Student: The target is an anti-sigma factor antagonist from Betaproteobacteria. Its sequence is: MMLNGNFTFESHREFKQATTAALETPGLTELEMDFGAVDYMDSAALGMLLLLNERANGRKVTLINCRGTVKAVLEIANFGKIFEIK

The starting design is a 92-residue minibinder with this sequence: PRPITAEMLEFAKETLEELAKRMTNPQDKRDAERLARIHKRATETGNFGIDADGIRRTLRRVASNQTDYINKAVLVFLVEHTQNIKDEVQSL

This is the structural model for those sequences.
């Protein structure tokens, strides 16, 4: 699943809809989130990811192509504890 | 600063409920659960008469108690959101 531009609360509805649709896929065992086009996250984005982890309900979630401030924020907040970050 | 919406209040409620599940300190867990109920009542009544200053003080205390950086980082967002509630209430 690809994300674009600013990952903030303003994208919350679209993010929730897209991830819900992905998680409703029959037989899905993992979800991959591509942050390659994401330049910025606000603090609400961390809450959005925390809730995504709960909705995944034990399914593997991988965050790929994290860079710049996105990568730094995820490392500082220690989100590698709940997601695989590549 | 953005006006507080029903969507934001529901998001804050859901986030507080998840944070409470992750907390090990019983008082912090009770505080997070209480704050989640406050947000639920605000959306149900359509009334934003939430005590933003009291909520913010509780969130800051709970955040300072966290050793889990995920919890602490997400609580920082919630502190920021209470300033938006205060601004909206004062404009009414």
């Amino acid at each position: 699943m690809m994300l674009n531009g600013n990952f903030t609360f303003e994208s919350h509805r679209e993010f929730k809809q897209a991830t819900t649709a992905a998680l409703e896929t029959p037989g899905l065992t993992e979800l991959e989130m591509d942050f390659g086009a994401v330049d910025y996250m606000d603090s609400a984005a961390l809450g959005m990811l925390l809730l995504l982890n709960e909705r995944a309900n034990g399914r593997k979630v991988t965050l790929i192509n994290c860079r710049g401030t996105v990568k730094a924020v995820l490392e500082i907040a220690n989100f590698g504890k709940i997601f695989e970050i590549k | 600063p953005r006006p507080i919406t029903a969507e934001m209040l529901e998001f804050a409620k859901e986030t507080l409920e998840e944070l409470a599940k992750r907390m090990t300190n019983p008082q912090d867990k009770r505080d997070a659960e209480r704050l989640a109920r406050i947000h639920k009542r605000a959306t149900e009544t359509g009334n934003f008469g939430i005590d933003a200053d009291g909520i913010r003080r509780t969130l800051r205390r709970v955040a300072s108690n966290q050793t889990d950086y995920i919890n602490k980082a997400v609580l920082v967002f919630l502190v920021e959101h209470t300033q938006n509630i205060k601004d909206e209430v004062q404009s009414l």

What site does it face?

Tutor: A mostly helical surface. The target offers hydrophobic side chains, including Phe9, Leu46, Leu50, Leu51, Phe79 and Ile82, along with the small Ser43, Ala44 and Gly47 and the charged Arg13, Lys16 and Glu54. The binder meets them with its first and fourth helices. All the structures and binding outcomes we discuss are computed rather than measured.

Student: True or false: the E7V variant and the starting design bind about equally?

Tutor: False; the variant is predicted to bind worse. The binder's Glu7, in the first helix, lies against the target's Phe9, hydrogen-bonds to His12 and forms a salt bridge with Arg13. Valine's side chain can make neither polar interaction, which probably explains the loss, although the variant's placement is too uncertain to describe its contacts.

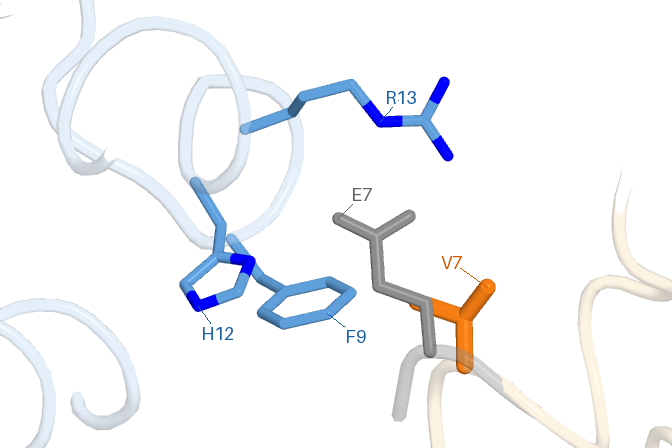
E7V laid onto the earlier design's pose, with the old side chain in gray, the new one in orange and the target's Phe9, His12 and Arg13 in blue. Each close-up shows one of several predicted models, with close polar atoms joined by dashes; the text goes by what most predictions agree on, which may be fewer bonds.

Student: Is it true that Y69Q would leave binding unaffected?

Tutor: Yes, predicted binding is essentially unaffected. Tyr69, in the binder's fourth helix, rests against Asn78 in a target loop, and glutamine does likewise. That contact seems not to need an aromatic ring. The starting design stays.

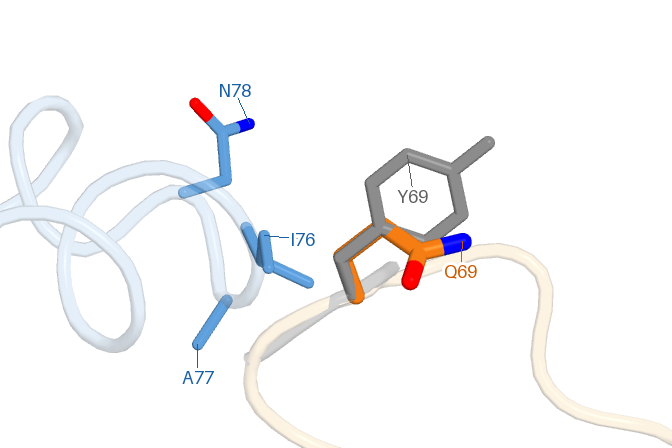
Y69Q beside the target's Ile76, Ala77 and Asn78.

Student: Is R22V an upgrade?

Tutor: No, a predicted downgrade. Arg22, in the binder's first helix, leans on the target's Leu50. Arginine has a long hydrocarbon stem that can cover a leucine, and valine may fall short. That is an inference, since the variant has no reliable modelled placement.

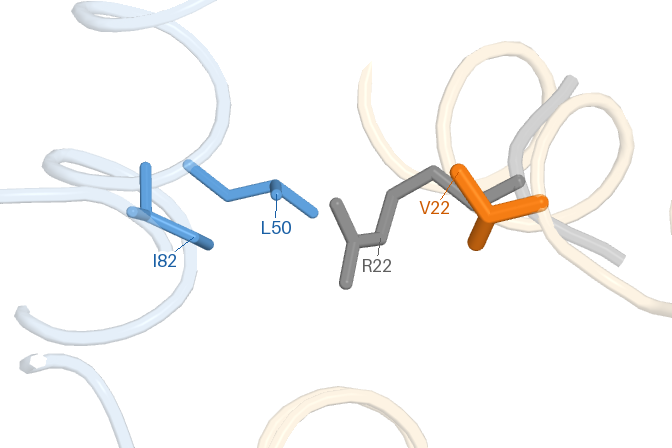
R22V with the target's Leu50 and Ile82.

Student: With F77M, does the binder become less sticky toward the target?

Tutor: No, it is predicted to become stickier. In the binder's fourth helix, both Phe77 and Met77 sit against the target's Ser43 and Ala44, but the variant also brings the binder's His81 against the target's Phe9. Flexible methionine may fit beside these small residues more easily than a rigid ring. This becomes the best design so far.

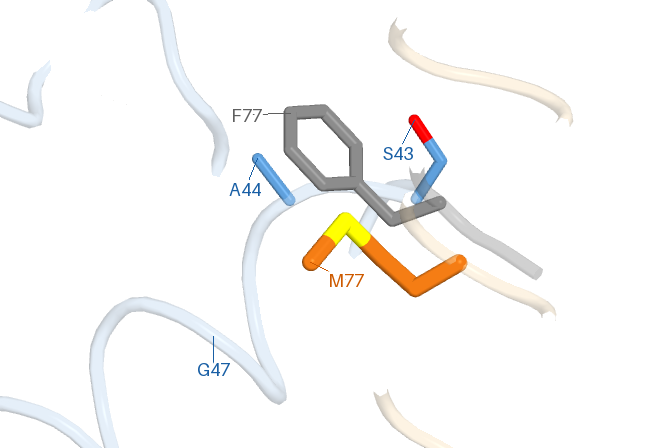
F77M facing the target's Ser43, Ala44 and Gly47.

Student: Is the E7R version a better binder than the best design so far?

Tutor: No, it is predicted to be a far poorer binder. Arginine still touches the target's Phe9, but the salt bridge with Arg13 gives way to positive charges close together, which likely repel. Contacts also disappear between the binder's Glu14 and the target's Leu51, and between the binder's Ile70 and the target's Asn78.

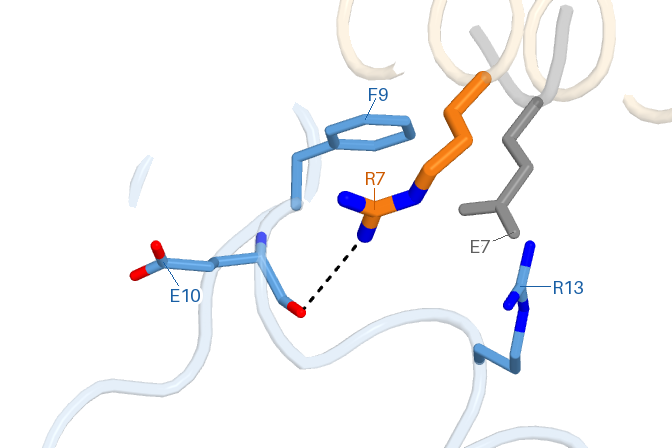
E7R near the target's Phe9, Glu10 and Arg13.

Student: I'm deciding whether to order H81S. Does it bind better or worse than the best design so far?

Tutor: Worse; predicted binding drops sharply. His81, in the binder's fourth helix, lies against the target's Phe9, and serine is probably too small to replace its ring. The variant cannot be placed with confidence, so its new contacts are unknown.

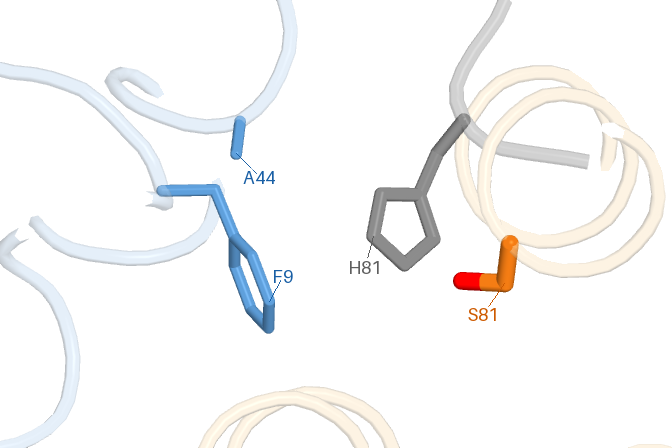
H81S laid onto the earlier design's pose, with the target's Phe9 and Ala44.

Student: Suppose I claim that E7D and the best design so far bind about equally. True or false?

Tutor: True, about equally in the predictions. Aspartate keeps both the contact with the target's Phe9 and the salt bridge with Arg13. Taken with valine and arginine, this suggests that negative charge matters more here than exact length. The binder retains Glu7.

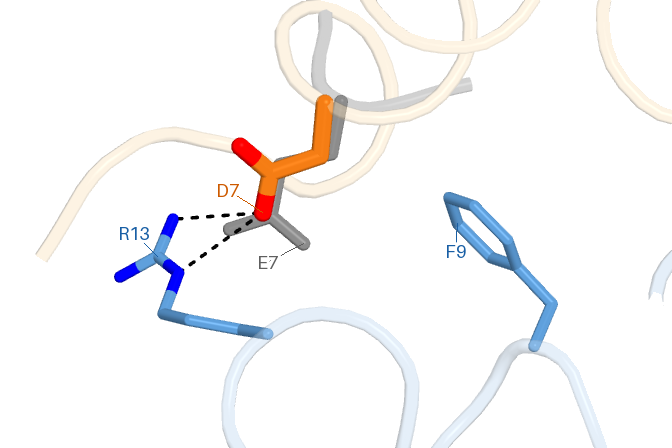
E7D with the target's Phe9 and Arg13.

Student: Would P1S leave binding unaffected?

Tutor: No, binding is expected to rise. Pro1, in the binder's opening loop, has no lasting contact with the target, while serine just grazes the target's Arg13. So faint a contact does not really explain the gain. P1S joins F77M in the best design so far.

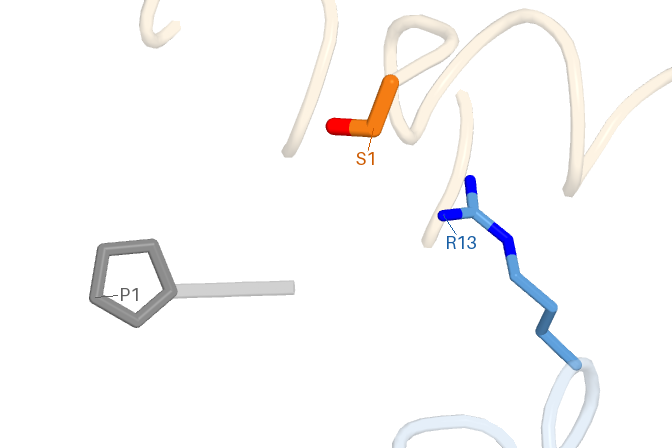
P1S near the target's Arg13, with the old binder laid onto the new pose.

Student: Does I70T count as an upgrade?

Tutor: No, more of a sidegrade in predicted binding. Ile70, in the binder's fourth helix, nestles against the target's Asn78, Phe79 and Ile82. Threonine still meets Phe79 and Ile82 and hydrogen-bonds to the backbone of Ala77 and Asn78, while its own backbone also bonds to that of Ala77. These bonds may offset the smaller hydrophobic surface. The binder keeps Ile70.

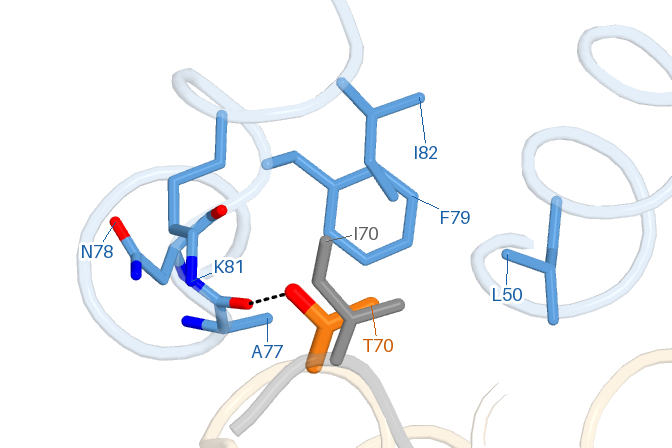
I70T among the target's Ala77, Asn78, Phe79 and Ile82.

Student: Does I4T make the binder less sticky?

Tutor: No, it is predicted to be much stickier. Ile4, in the binder's opening loop, touches the target's Phe9, whereas threonine only brushes Arg13. Elsewhere, the binder's Ser1 gains a hydrogen bond to the target's Arg13, its Pro3 meets the target's Glu10, and its Glu80 goes from simple contact to a hydrogen bond with the target's Ser43. The benefit may therefore come from how the loop settles as a whole. I4T is carried forward.

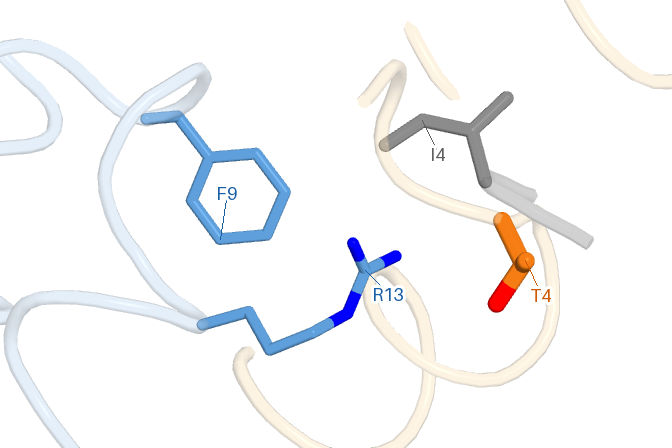
I4T beside the target's Phe9 and Arg13.

Student: Is the E18V version a better binder than the best design so far?

Tutor: Yes, it is the better binder by prediction. Glu18, in the binder's first helix, touches the target's Leu50 and Glu54, putting negative charges close together. Valine keeps both contacts and adds Leu51. It plausibly helps by removing the repulsion and giving the leucines a hydrophobic partner. E18V is kept.

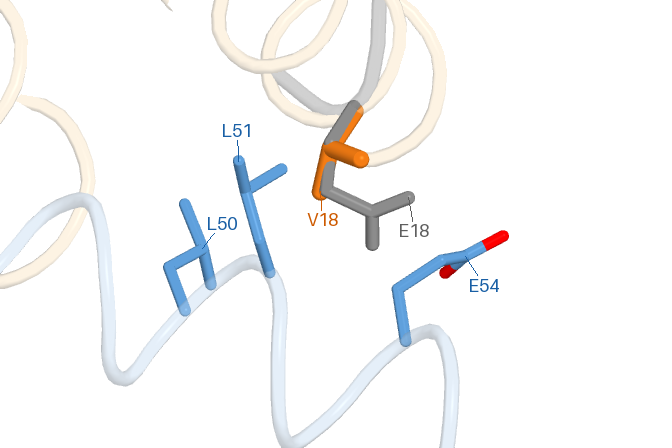
E18V facing the target's Leu50, Leu51 and Glu54.

Student: If I order E14A, should I expect better or worse binding?

Tutor: Neither; computed binding is about the same. The binder's Glu14, in the first helix, forms a salt bridge with the target's Lys16 and touches Leu51. Alanine keeps only the Leu51 contact. The bridge seems to add little, as often happens when water competes for the charges. The replacement is not kept.

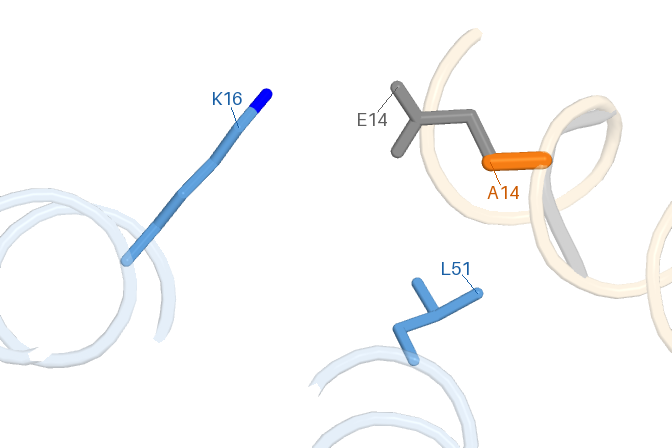
E14A with the target's Lys16 and Leu51.

Student: True or false: D31L binds about as well as the best design so far?

Tutor: True, according to the predictions. Position 31 is in the binder's second helix, where neither aspartate nor leucine makes a consistent contact with the target. Asp31 stays.

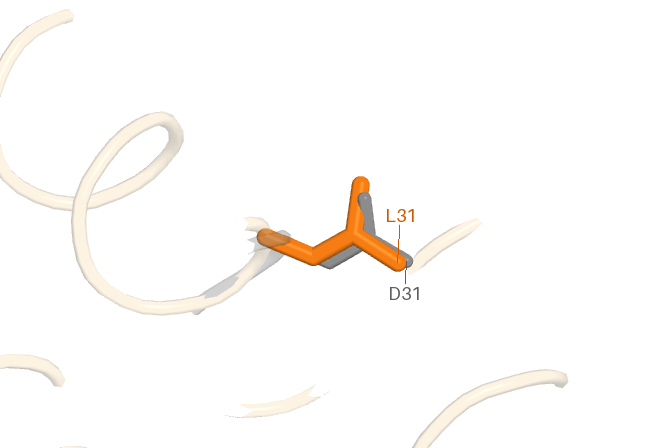
D31L, with no target residue close enough to be drawn.

Student: Is it true that S1H would make no difference to binding?

Tutor: No, binding is predicted to drop. The binder's Ser1 now lightly touches the target's Glu10 and Arg13, while histidine lies against the target's own Glu14. Serine thus outperforms both proline and histidine, perhaps because a small, flexible residue suits this chain end, though the contacts do not settle it.

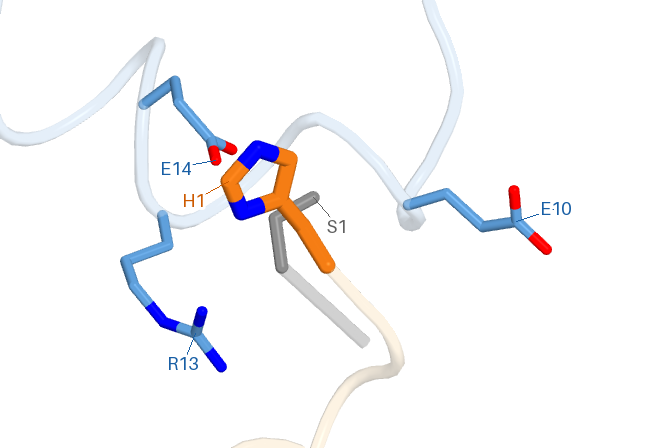
S1H near the target's Glu10, Arg13 and Glu14.

Student: Is F11M an upgrade?

Tutor: No, a downgrade in modelled binding. Phe11, in the binder's first helix, fits among the target's Phe9, His12, Gly47, Met48 and Leu51. Methionine keeps Phe9 and Leu51 and reaches Ala44, but loses the rest, so it probably fills this space less well. Elsewhere, the binder's Val74 and Glu80 gain contacts with the target's Phe79 and Ser43, respectively, while its Arg22 leaves the target's Leu50.

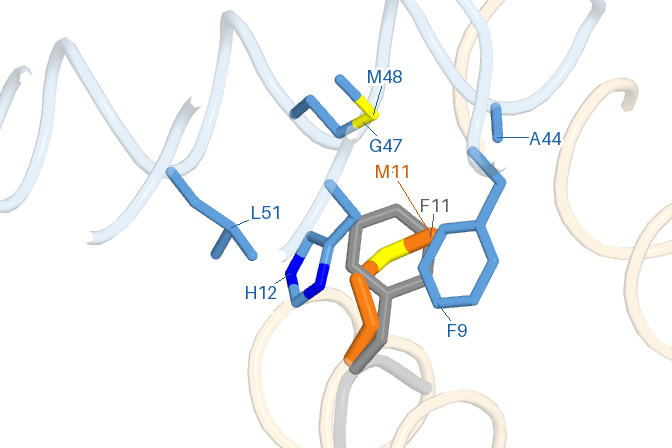
F11M among the target's Phe9, His12, Ala44, Gly47, Met48 and Leu51.

Student: With R2Y, does the binder become less sticky?

Tutor: No, it is predicted to be equally sticky. Arg2, in the binder's opening loop, hydrogen-bonds through its backbone to the target's Arg13, whereas tyrosine makes only glancing contact there. Neither that bond nor the arginine side chain appears essential. Arg2 remains.

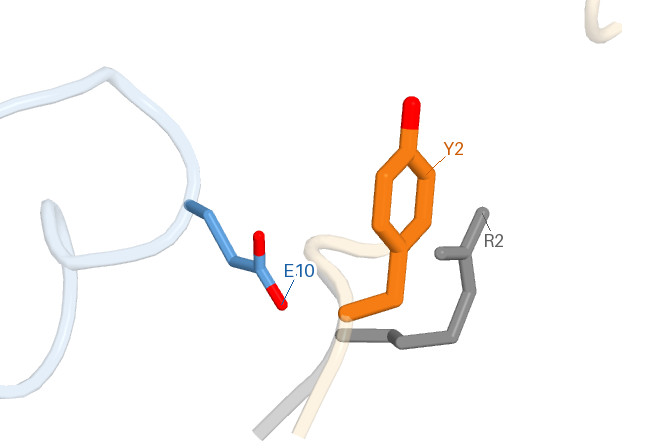
R2Y with the target's Glu10.

Student: Would the F11H version be a better binder than the best design so far?

Tutor: No, they are predicted to be on par. Histidine keeps the target's Phe9, Gly47 and Met48, loses His12 and Leu51, and both touches Ala44 and hydrogen-bonds to its backbone. The binder's Ser1, Pro3 and Glu7 gain interactions with the target's Arg13, His12 and Phe9, respectively, while its Met77 and His81 lose the target's Ala44 and Phe9. A flat ring with an added hydrogen bond may be enough to match phenylalanine. Phe11 stays.

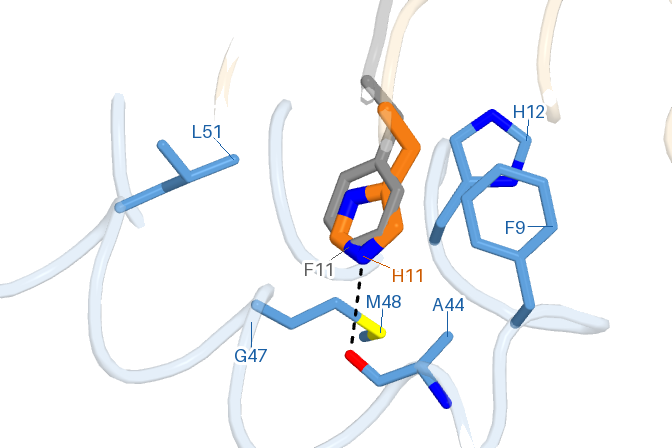
F11H with the target's Phe9, His12, Ala44, Gly47, Met48 and Leu51.

Student: I'm weighing an order for F11A. Does it bind better or worse than the best design so far?

Tutor: Worse; predicted binding drops. Alanine reaches only the target's Phe9, giving up His12, Gly47, Met48 and Leu51. Together with methionine and histidine, this suggests that the position needs a ring able to lie against the target's Gly47 and Met48.

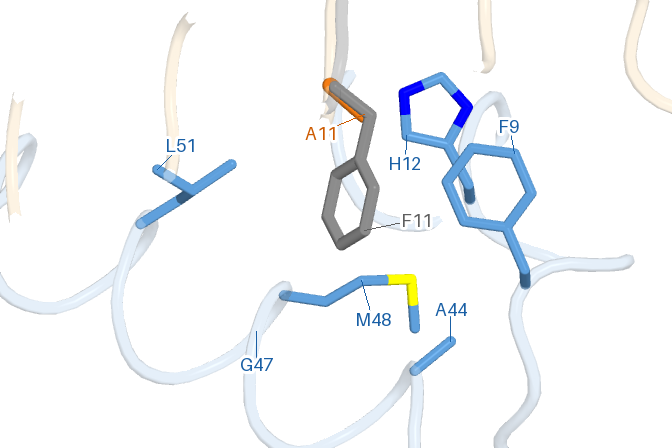
F11A facing the target's Phe9, His12, Ala44, Gly47, Met48 and Leu51.

Student: Which design is best overall?

Tutor: The one carrying P1S, I4T, E18V and F77M, which is predicted to bind far better than the start and has a confidently modelled interface. Its sequence is: SRPTTAEMLEFAKETLEVLAKRMTNPQDKRDAERLARIHKRATETGNFGIDADGIRRTLRRVASNQTDYINKAVLVMLVEHTQNIKDEVQSL

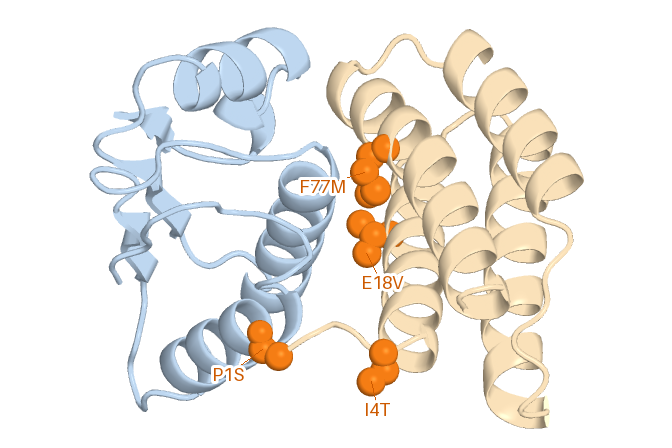
The whole final complex, with the target in pale blue, the binder in pale orange and the side chains that differ from the start as orange spheres.

Student: So what does this target want from a binder?

Tutor: In the binder's first helix, the predictions favor an acidic residue at position 7 facing the target's Arg13, and a ring, phenylalanine or histidine, at 11 against the target's Phe9, Gly47 and Met48. They prefer hydrophobic valine at 18, beside the target's Leu50, Leu51 and Glu54, and long arginine at 22, reaching Leu50.

In the fourth helix, they favor flexible methionine at 77 over the target's Ser43 and Ala44, and histidine at 81 against its Phe9. Either isoleucine or threonine at 70 can cover the target's Phe79 and Ile82. In the opening loop, small polar residues at 1 and 4 do best, possibly through indirect effects. Binder positions 2, 14, 31 and 69 tolerate the replacements tried.

The predictions argue most strongly against a positive charge at binder position 7 and against shrinking the binder's His81 to serine. They also disfavor valine at 7 or 22, losing the ring at 11, and an acidic residue at 18 next to the target's Glu54.